# Designing a minibinder against a YtfJ family protein

The target is a YtfJ family protein from an unclassified Endozoicomonas.

Target sequence: MANVTVGAPLPAFTLQKEGKNIGKGKYEPFSSSELAGEATIFIAMAGHPAVPPKMEPVNKAVSEKFPEFRVASLINTKESPMGAGIFVKGEFKKAYKKAPTNLYLLDAEAVARDTLGLEKLSAFVAVLNAAGEVVYAFEGQTGDTEVAAILEAIESVK

Starting binder: DNAALIAEFWRLQRILERYRRELASPRVGERDKAAVRREFRRVTKEQGPVFHKLFAVILGTPGLQ

The two are predicted to dock like this:
């Protein structure tokens, strides 16, 4: 996360292919400026099977304690195994149906990875206040320490 | 168990990658390609639930487990 600074917004980026899921399996372009306006937990992951376990502790804790807090989920399908991108779209479709106020972001060209300076096969989490400023950020395997910090950060900005 | 799910995902993925190579080969006849397409769809359907178990919890959807 070489380009991420606590106290500032994320570096600006846009997603063209395919961008933000808007329901019914449809997508539109996304601007990172849309991460402002409402406090948000932003989670960016490579769409690779080894990556989700890195963020599982955070997702479980946040969904339990703050079920109405906005989540922005970004999946980098450039690093997905060949043909697995169809499953990412399927998961976004299911998730949108159940929680349409969250953001589901498909990043076919790894734009967010490159803009934020994330590692290959990365898992990244940031808590953003309503101004879109980073109050906590972490890249890697999450555990009890990271979960506690994230829950505290969410409490501070909700 | 995430290790078991990851291993199962890759077992199925290697099968699908083999089928894609067969479908792309000019040396495989259309009758044989039709059979490969049917198996590709079957294995894809098997892989979907494995992918779901790995990725569903990370999408932050309330009430999903």
């Amino acid at each position: 996360m070489a380009n991420v600074t606590v106290g500032a917004p994320l570096p600006a980026f846009t997603l063209q292919k395919e961008g933000k899921n808007i329901g019914k399996g449809k997508y539109e372009p996304f601007s990172s400026s849309e991460l402002a306006g409402e406090a948000t937990i932003f989670i960016a992951m490579a769409g690779h099977p080894a990556v989700p376990p890195k963020m599982e502790p955070v997702n479980k804790a946040v969904s339990e304690k703050f079920p109405e807090f906005r989540v922005a989920s970004l999946i980098n399908t450039k690093e997905s195994p060949m043909g697995a991108g169809i499953f990412v779209k399927g998961e976004f479709k299911k998730a949108y149906k159940k929680a349409p106020t969250n953001l589901y972001l498909l990043d076919a060209e790894a734009v967010a990875r490159d803009t934020l300076g994330l590692e290959k096969l990365s898992a990244f989490v940031a808590v953003l206040n309503a101004a879109g400023e980073v109050v906590y950020a972490f890249e890697g395997q999450t555990g009890d320490t990271e979960v506690a910090a994230i829950l505290e950060a969410i409490e501070s900005v909700k | 168990d995430n290790a078991a799910l990851i291993a199962e995902f890759w077992r199925l993925q290697r099968i699908l990658e083999r089928y894609r190579r067969e479908l792309a080969s000019p040396r495989v006849g259309e009758r044989d390609k039709a059979a490969v397409r049917r198996e590709f769809r079957r294995v894809t359907k098997e892989q979907g639930p494995v992918f779901h178990k790995l990725f569903a919890v990370i999408l932050g959807t309330p009430g999903l487990q």

All structures and binding outcomes here come from computation, not from experiment.

## Helix 2 and the tail

Problem: Does I58H weaken the binder's predicted binding?

Solution: No, it is about unchanged, so I58 stays. In helix 2, the binder's I58 packs against target M45 and P52, and its backbone hydrogen-bonds to target N59. Histidine touches all three without that bond, while binder V57 and T61 each lose a contact.

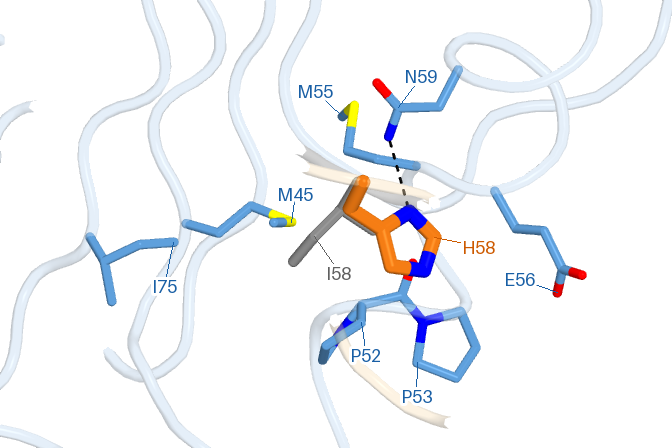
I58H beside target M45, P52 and N59, with the old side chain gray, the new one orange and target residues blue. Dashes in these pictures mark polar contacts in a single prediction; the discussion ignores those that don't recur across predictions.

Problem: With H52E swapped in, is the binder expected to hold the target differently?

Solution: Yes, its predicted hold is far weaker, and H52 stays. This binder histidine rests against target E91 and hydrogen-bonds to it. The variant has no reliable pose, plausibly because two negative charges would face each other.

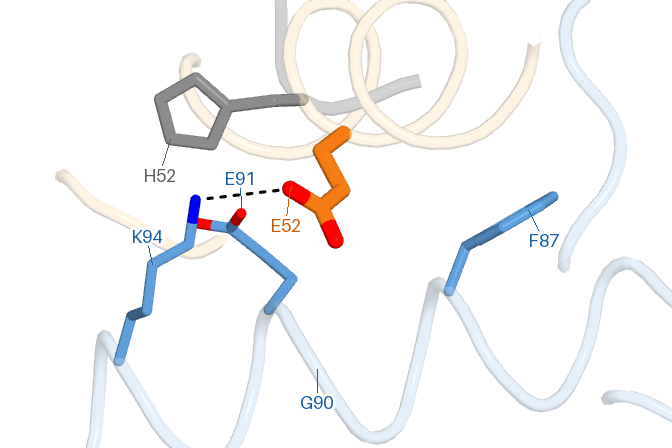
H52E near target E91 and K94.

Problem: For Q65S, which way does predicted binding move?

Solution: Neither way appreciably, and the substitution is not kept. Neither residue makes lasting target contact from the binder's tail, though binder T61 loses touch with target A95.

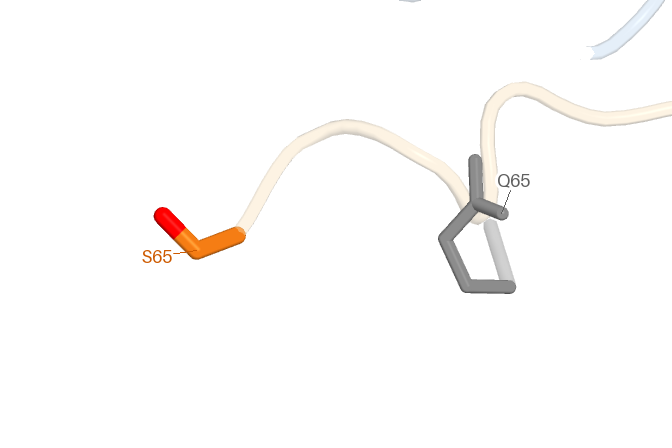
Q65S, with the old binder overlaid on the new pose and no target residue near enough to draw.

## Helix 1

Problem: Is N2Y predicted to bind more strongly or weakly than the working design?

Solution: More strongly, and it becomes the working design. Binder N2 touches target P53 and hydrogen-bonds to target E56, whereas tyrosine packs against both. Aromatic rings sit well on proline, and the broader surface may outweigh losing both that bond and binder I58's backbone bond to target N59.

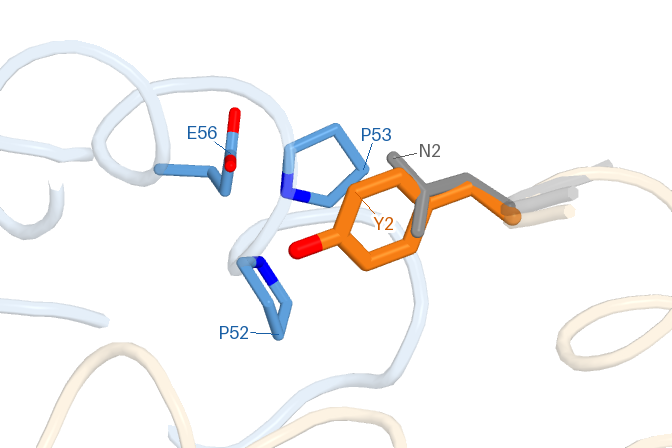
N2Y beside target P53 and E56.

Problem: Does Q13V make this a weaker binder in the predictions?

Solution: Yes, far weaker, so Q13 stays. The binder's glutamine lies against target P81 and hydrogen-bonds to the backbone of target M82. Valine is shorter and its side chain cannot form that bond, which may explain why no convincing pose emerges.

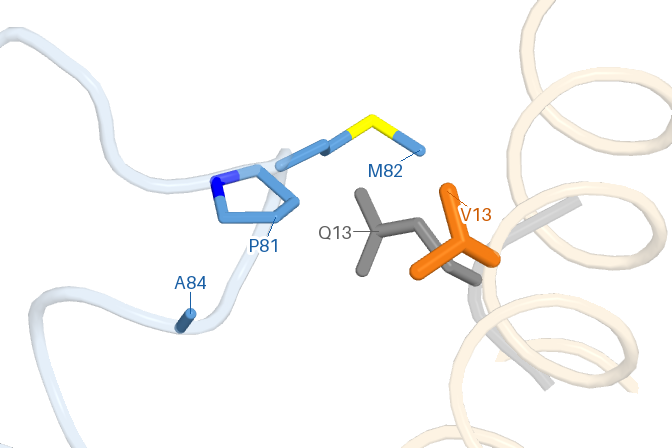
Q13V near target P81, M82 and A84.

## The contact face of helix 2 and the loop beyond

Problem: Does swapping in F51T alter the binder's modelled grip?

Solution: Yes, the modelled grip loosens greatly, and F51 stays. The binder's ring covers F87, V88 and E91 on a target helix. The variant's placement is uncertain, and small, polar threonine probably cannot cover this largely hydrophobic patch.

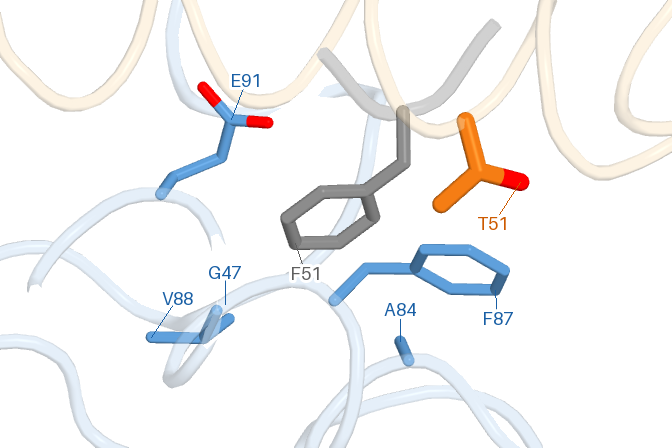
F51T near target F87, V88 and E91.

Problem: For F55H, what is the direction of any predicted change in binding?

Solution: Downward, so F55 stays. In the working design, binder F55 contacts target G47, H48, P52 and I75. Histidine keeps only P52, suggesting that a smaller, more polar ring fills this site poorly.

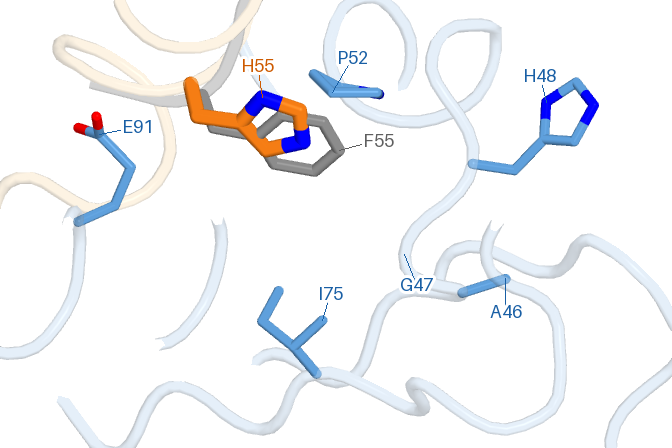
F55H among target G47, H48, P52 and I75.

Problem: Is L64K expected to be a stronger or weaker binder than the working design?

Solution: Neither: it is about on par and is not adopted. Neither side chain has a steady target contact from this loop position. Contacts shift elsewhere, including a new hydrogen bond from binder H52 to target K94, with no net predicted benefit.

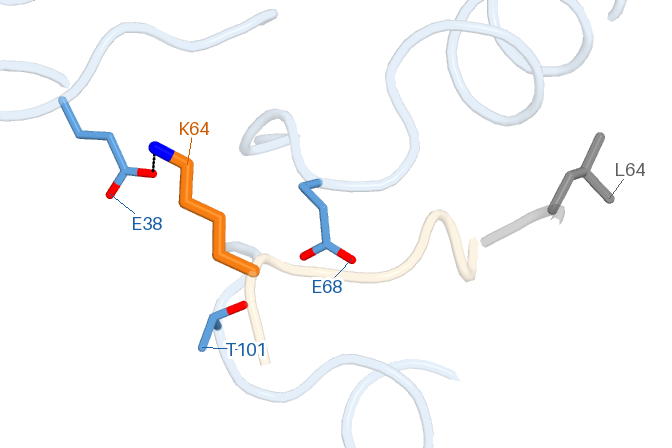
L64K, with the old binder overlaid on the new pose and target E38, E68 and T101 drawn.

Problem: Does I58V weaken predicted binding?

Solution: No, it strengthens it, and the working design becomes N2Y+I58V. Valine keeps isoleucine's contacts with target M45, P52 and M55 but gives up target N59, which now hydrogen-bonds to the backbone of binder V57. Losing one carbon may let the helix end settle more comfortably, although histidine's neutral result shows that size is not the whole explanation.

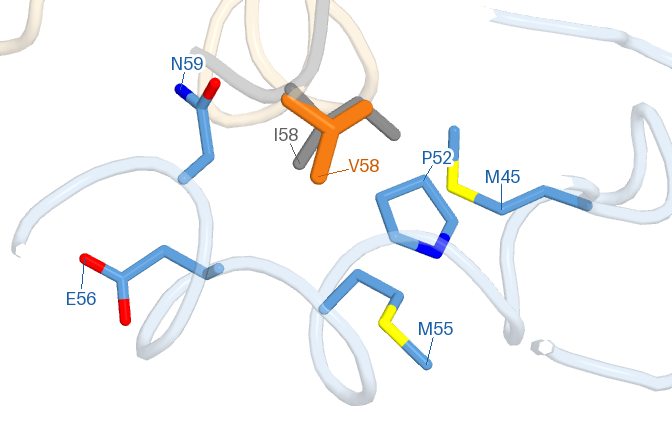
I58V beside target M45, P52, M55 and N59.

Problem: If we swap in L54A, does the predicted hold on the target change?

Solution: Yes, it falls sharply, and L54 stays. The binder's leucine packs against target P49, as do binder I6, F9 and W10. No dependable pose is found with alanine, which probably leaves a gap in this hydrophobic cluster.

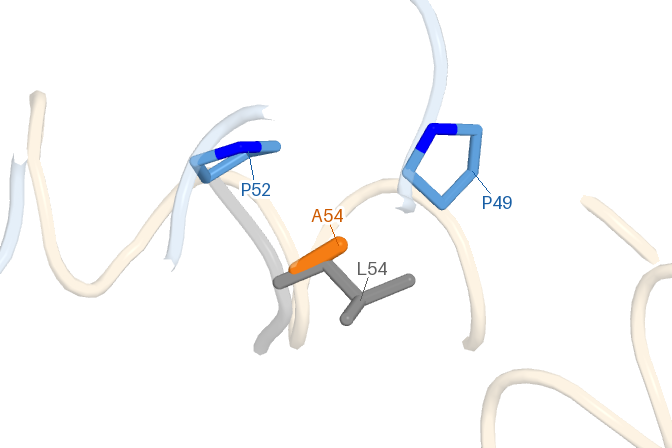
L54A near target P49 and P52.

Problem: For L54F, which way does computed binding go?

Solution: Steeply downward, so leucine remains. Its contact with target P49 gives way to an unresolved pose. Phenylalanine is hydrophobic but bulkier, and together with alanine's result this suggests a space that fits leucine closely.

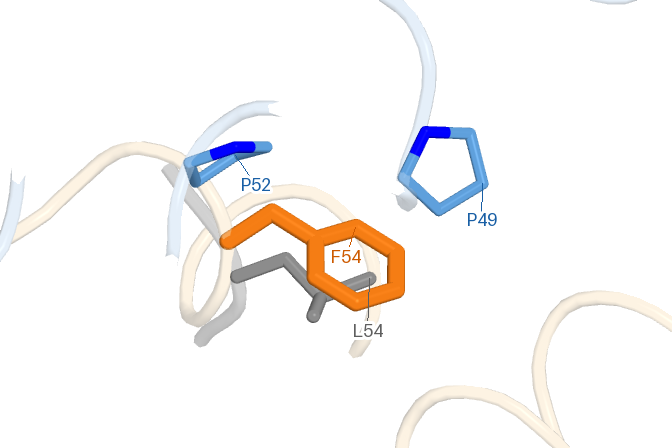
L54F near target P49 and P52.

Problem: Is F55L modelled as a stronger or weaker binder than the working design?

Solution: Much weaker, and it is discarded. Leucine leaves target G47, H48, P52 and I75 for target V88 and E91. Meanwhile, binder F51 moves off those two residues toward target P49 and A84. The rearrangement suggests that the ring at binder position 55 helps seat the whole helix.

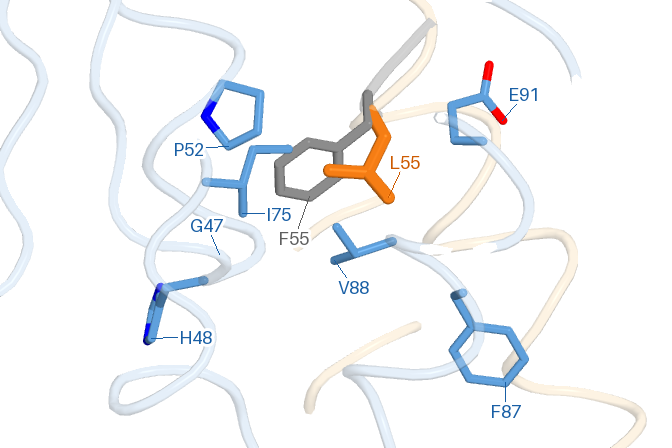
F55L among target G47, H48, P52, I75, V88 and E91.

Problem: Does H52Q lower the binder's predicted affinity?

Solution: Yes, greatly, so H52 stays. Glutamine could in principle replace histidine's hydrogen bond to target E91, yet it yields no trustworthy pose. Because glutamine is neutral, repulsion cannot explain both results here. Histidine's ring shape and bonding geometry probably matter.

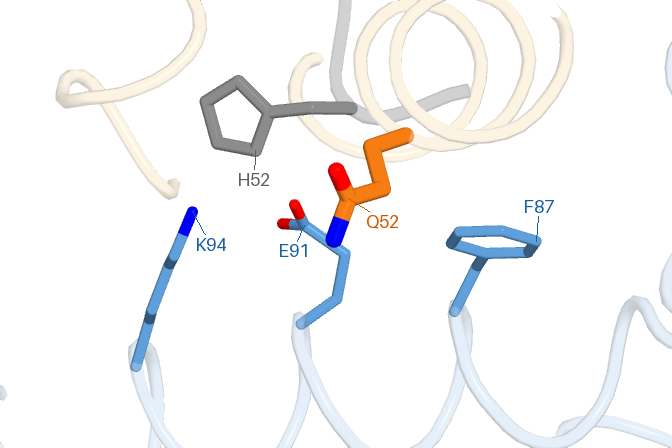
H52Q near target E91 and K94.

Problem: With F51E, is the binder predicted to hold on any differently?

Solution: Yes, far less well, and F51 stays. The variant has no clear pose. Like threonine, glutamate removes the ring that covers target F87 and V88, and it would also bring a negative charge close to target E91.

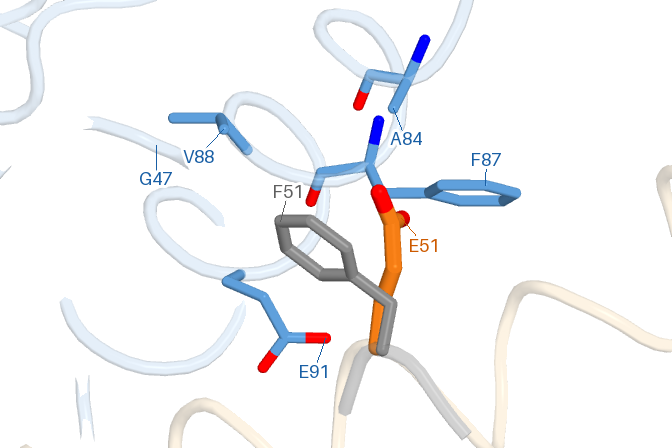
F51E overlaid on the earlier design's pose, near target F87, V88 and E91.

## Both helices and the loop

Problem: For E17Y, in which direction does predicted binding shift?

Solution: There is no real shift, and E17 stays. From helix 1, the binder's glutamate only grazes target M82, while tyrosine packs against it. That extra contact apparently adds little.

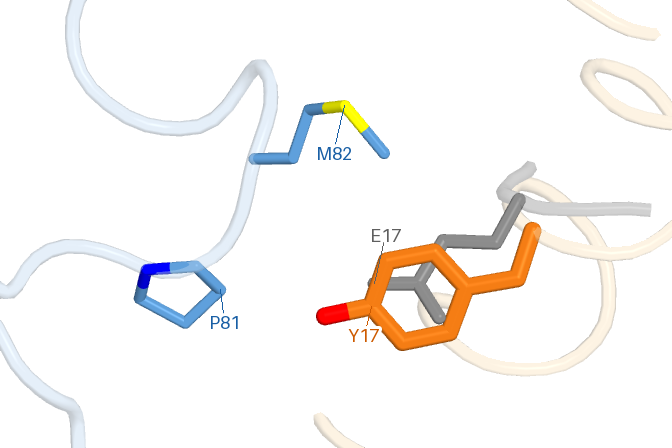
E17Y beside target P81 and M82.

Problem: Is F55Q predicted to be stronger or weaker than the working design?

Solution: Far weaker, so it is set aside. The variant cannot be placed with confidence. Flexible, polar glutamine is probably a poor replacement for a flat hydrophobic ring against target G47, H48, P52 and I75.

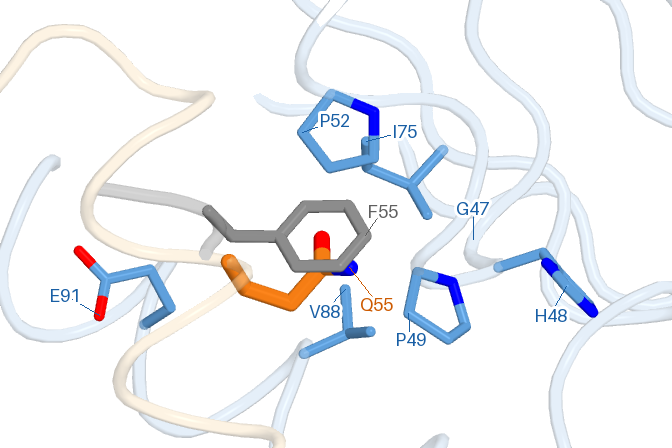
F55Q among target G47, H48, P52 and I75.

Problem: Does F55M make for a weaker modelled binder?

Solution: Yes, much weaker, and F55 stays. Methionine keeps target P52 and I75 and adds target E91, but loses target G47 and H48. Binder L59 also loses target I75. Hydrophobicity alone seems insufficient: histidine, the only other ring tried here, costs the least.

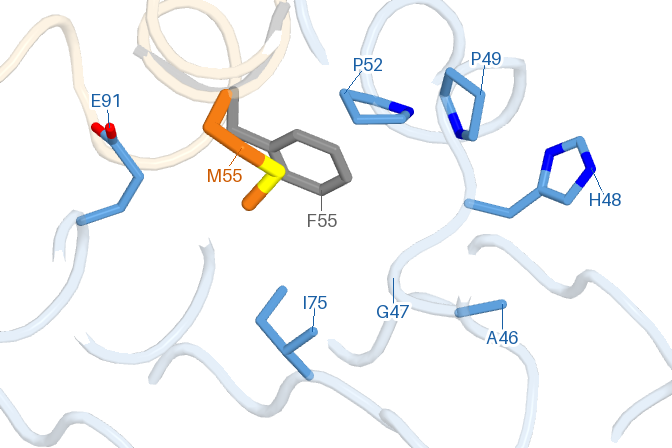
F55M among target G47, H48, P52, I75 and E91.

Problem: If we swap in P62E, does the expected hold on the target change?

Solution: Yes, it is predicted to improve, and the substitution is kept. In the loop after helix 2, the binder's proline grazes target S63, whereas glutamate grazes target K98. Binder V58 gains contacts with target E56 and N59 and takes over the backbone bond to N59 from binder V57, while binder F55 loses target I75. A freer backbone or attraction to the lysine might help, but the contacts do not establish the cause.

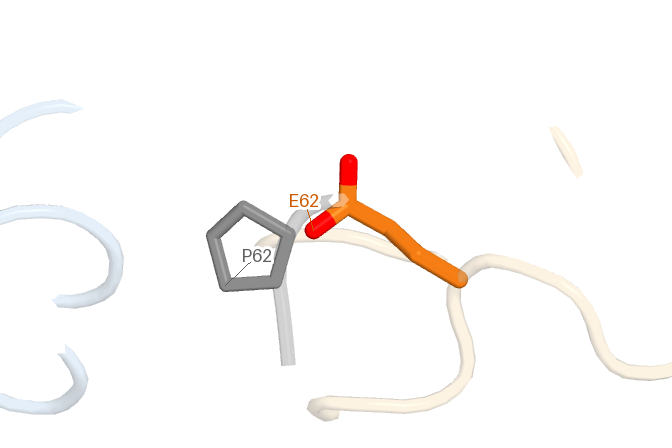
P62E, with the old binder overlaid on the new pose and no target residue near enough to draw.

## What the target wants

The best design is N2Y+I58V+P62E. It is predicted to bind far better than the starting binder, with a confidently modelled interface.

Final binder: DYAALIAEFWRLQRILERYRRELASPRVGERDKAAVRREFRRVTKEQGPVFHKLFAVVLGTEGLQ

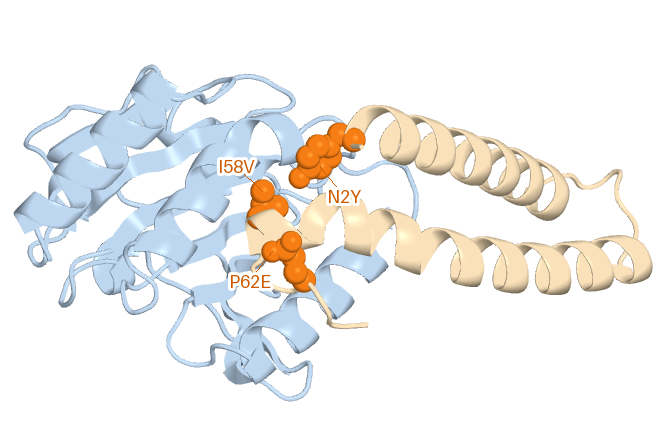
The whole final complex, with the target pale blue, the binder pale orange and the changed side chains as orange spheres.

The predictions favor a closely fitted hydrophobic face on the binder's helix 2: F51 over target F87 and V88, L54 against target P49, and F55 against target G47, H48 and P52. Two polar binder residues also appear essential: Q13, bonding to the backbone of target M82, and H52, bonding to target E91 and, in the final design, K94. Binder I6, F9 and W10 add packing around target P49 but are untested.

Around this core, the predictions favor tyrosine at binder position 2 against target P53 and E56, valine at 58 against target M45, P52 and M55, and glutamate over proline at 62. The substitutions tried at binder positions 17, 64 and 65 make little difference.

They argue against polar residues at binder position 51, a much smaller or bulkier side chain at 54, losing the phenylalanine ring at 55, removing the hydrogen-bonding side chain at 13, and replacing histidine at 52, even with glutamine.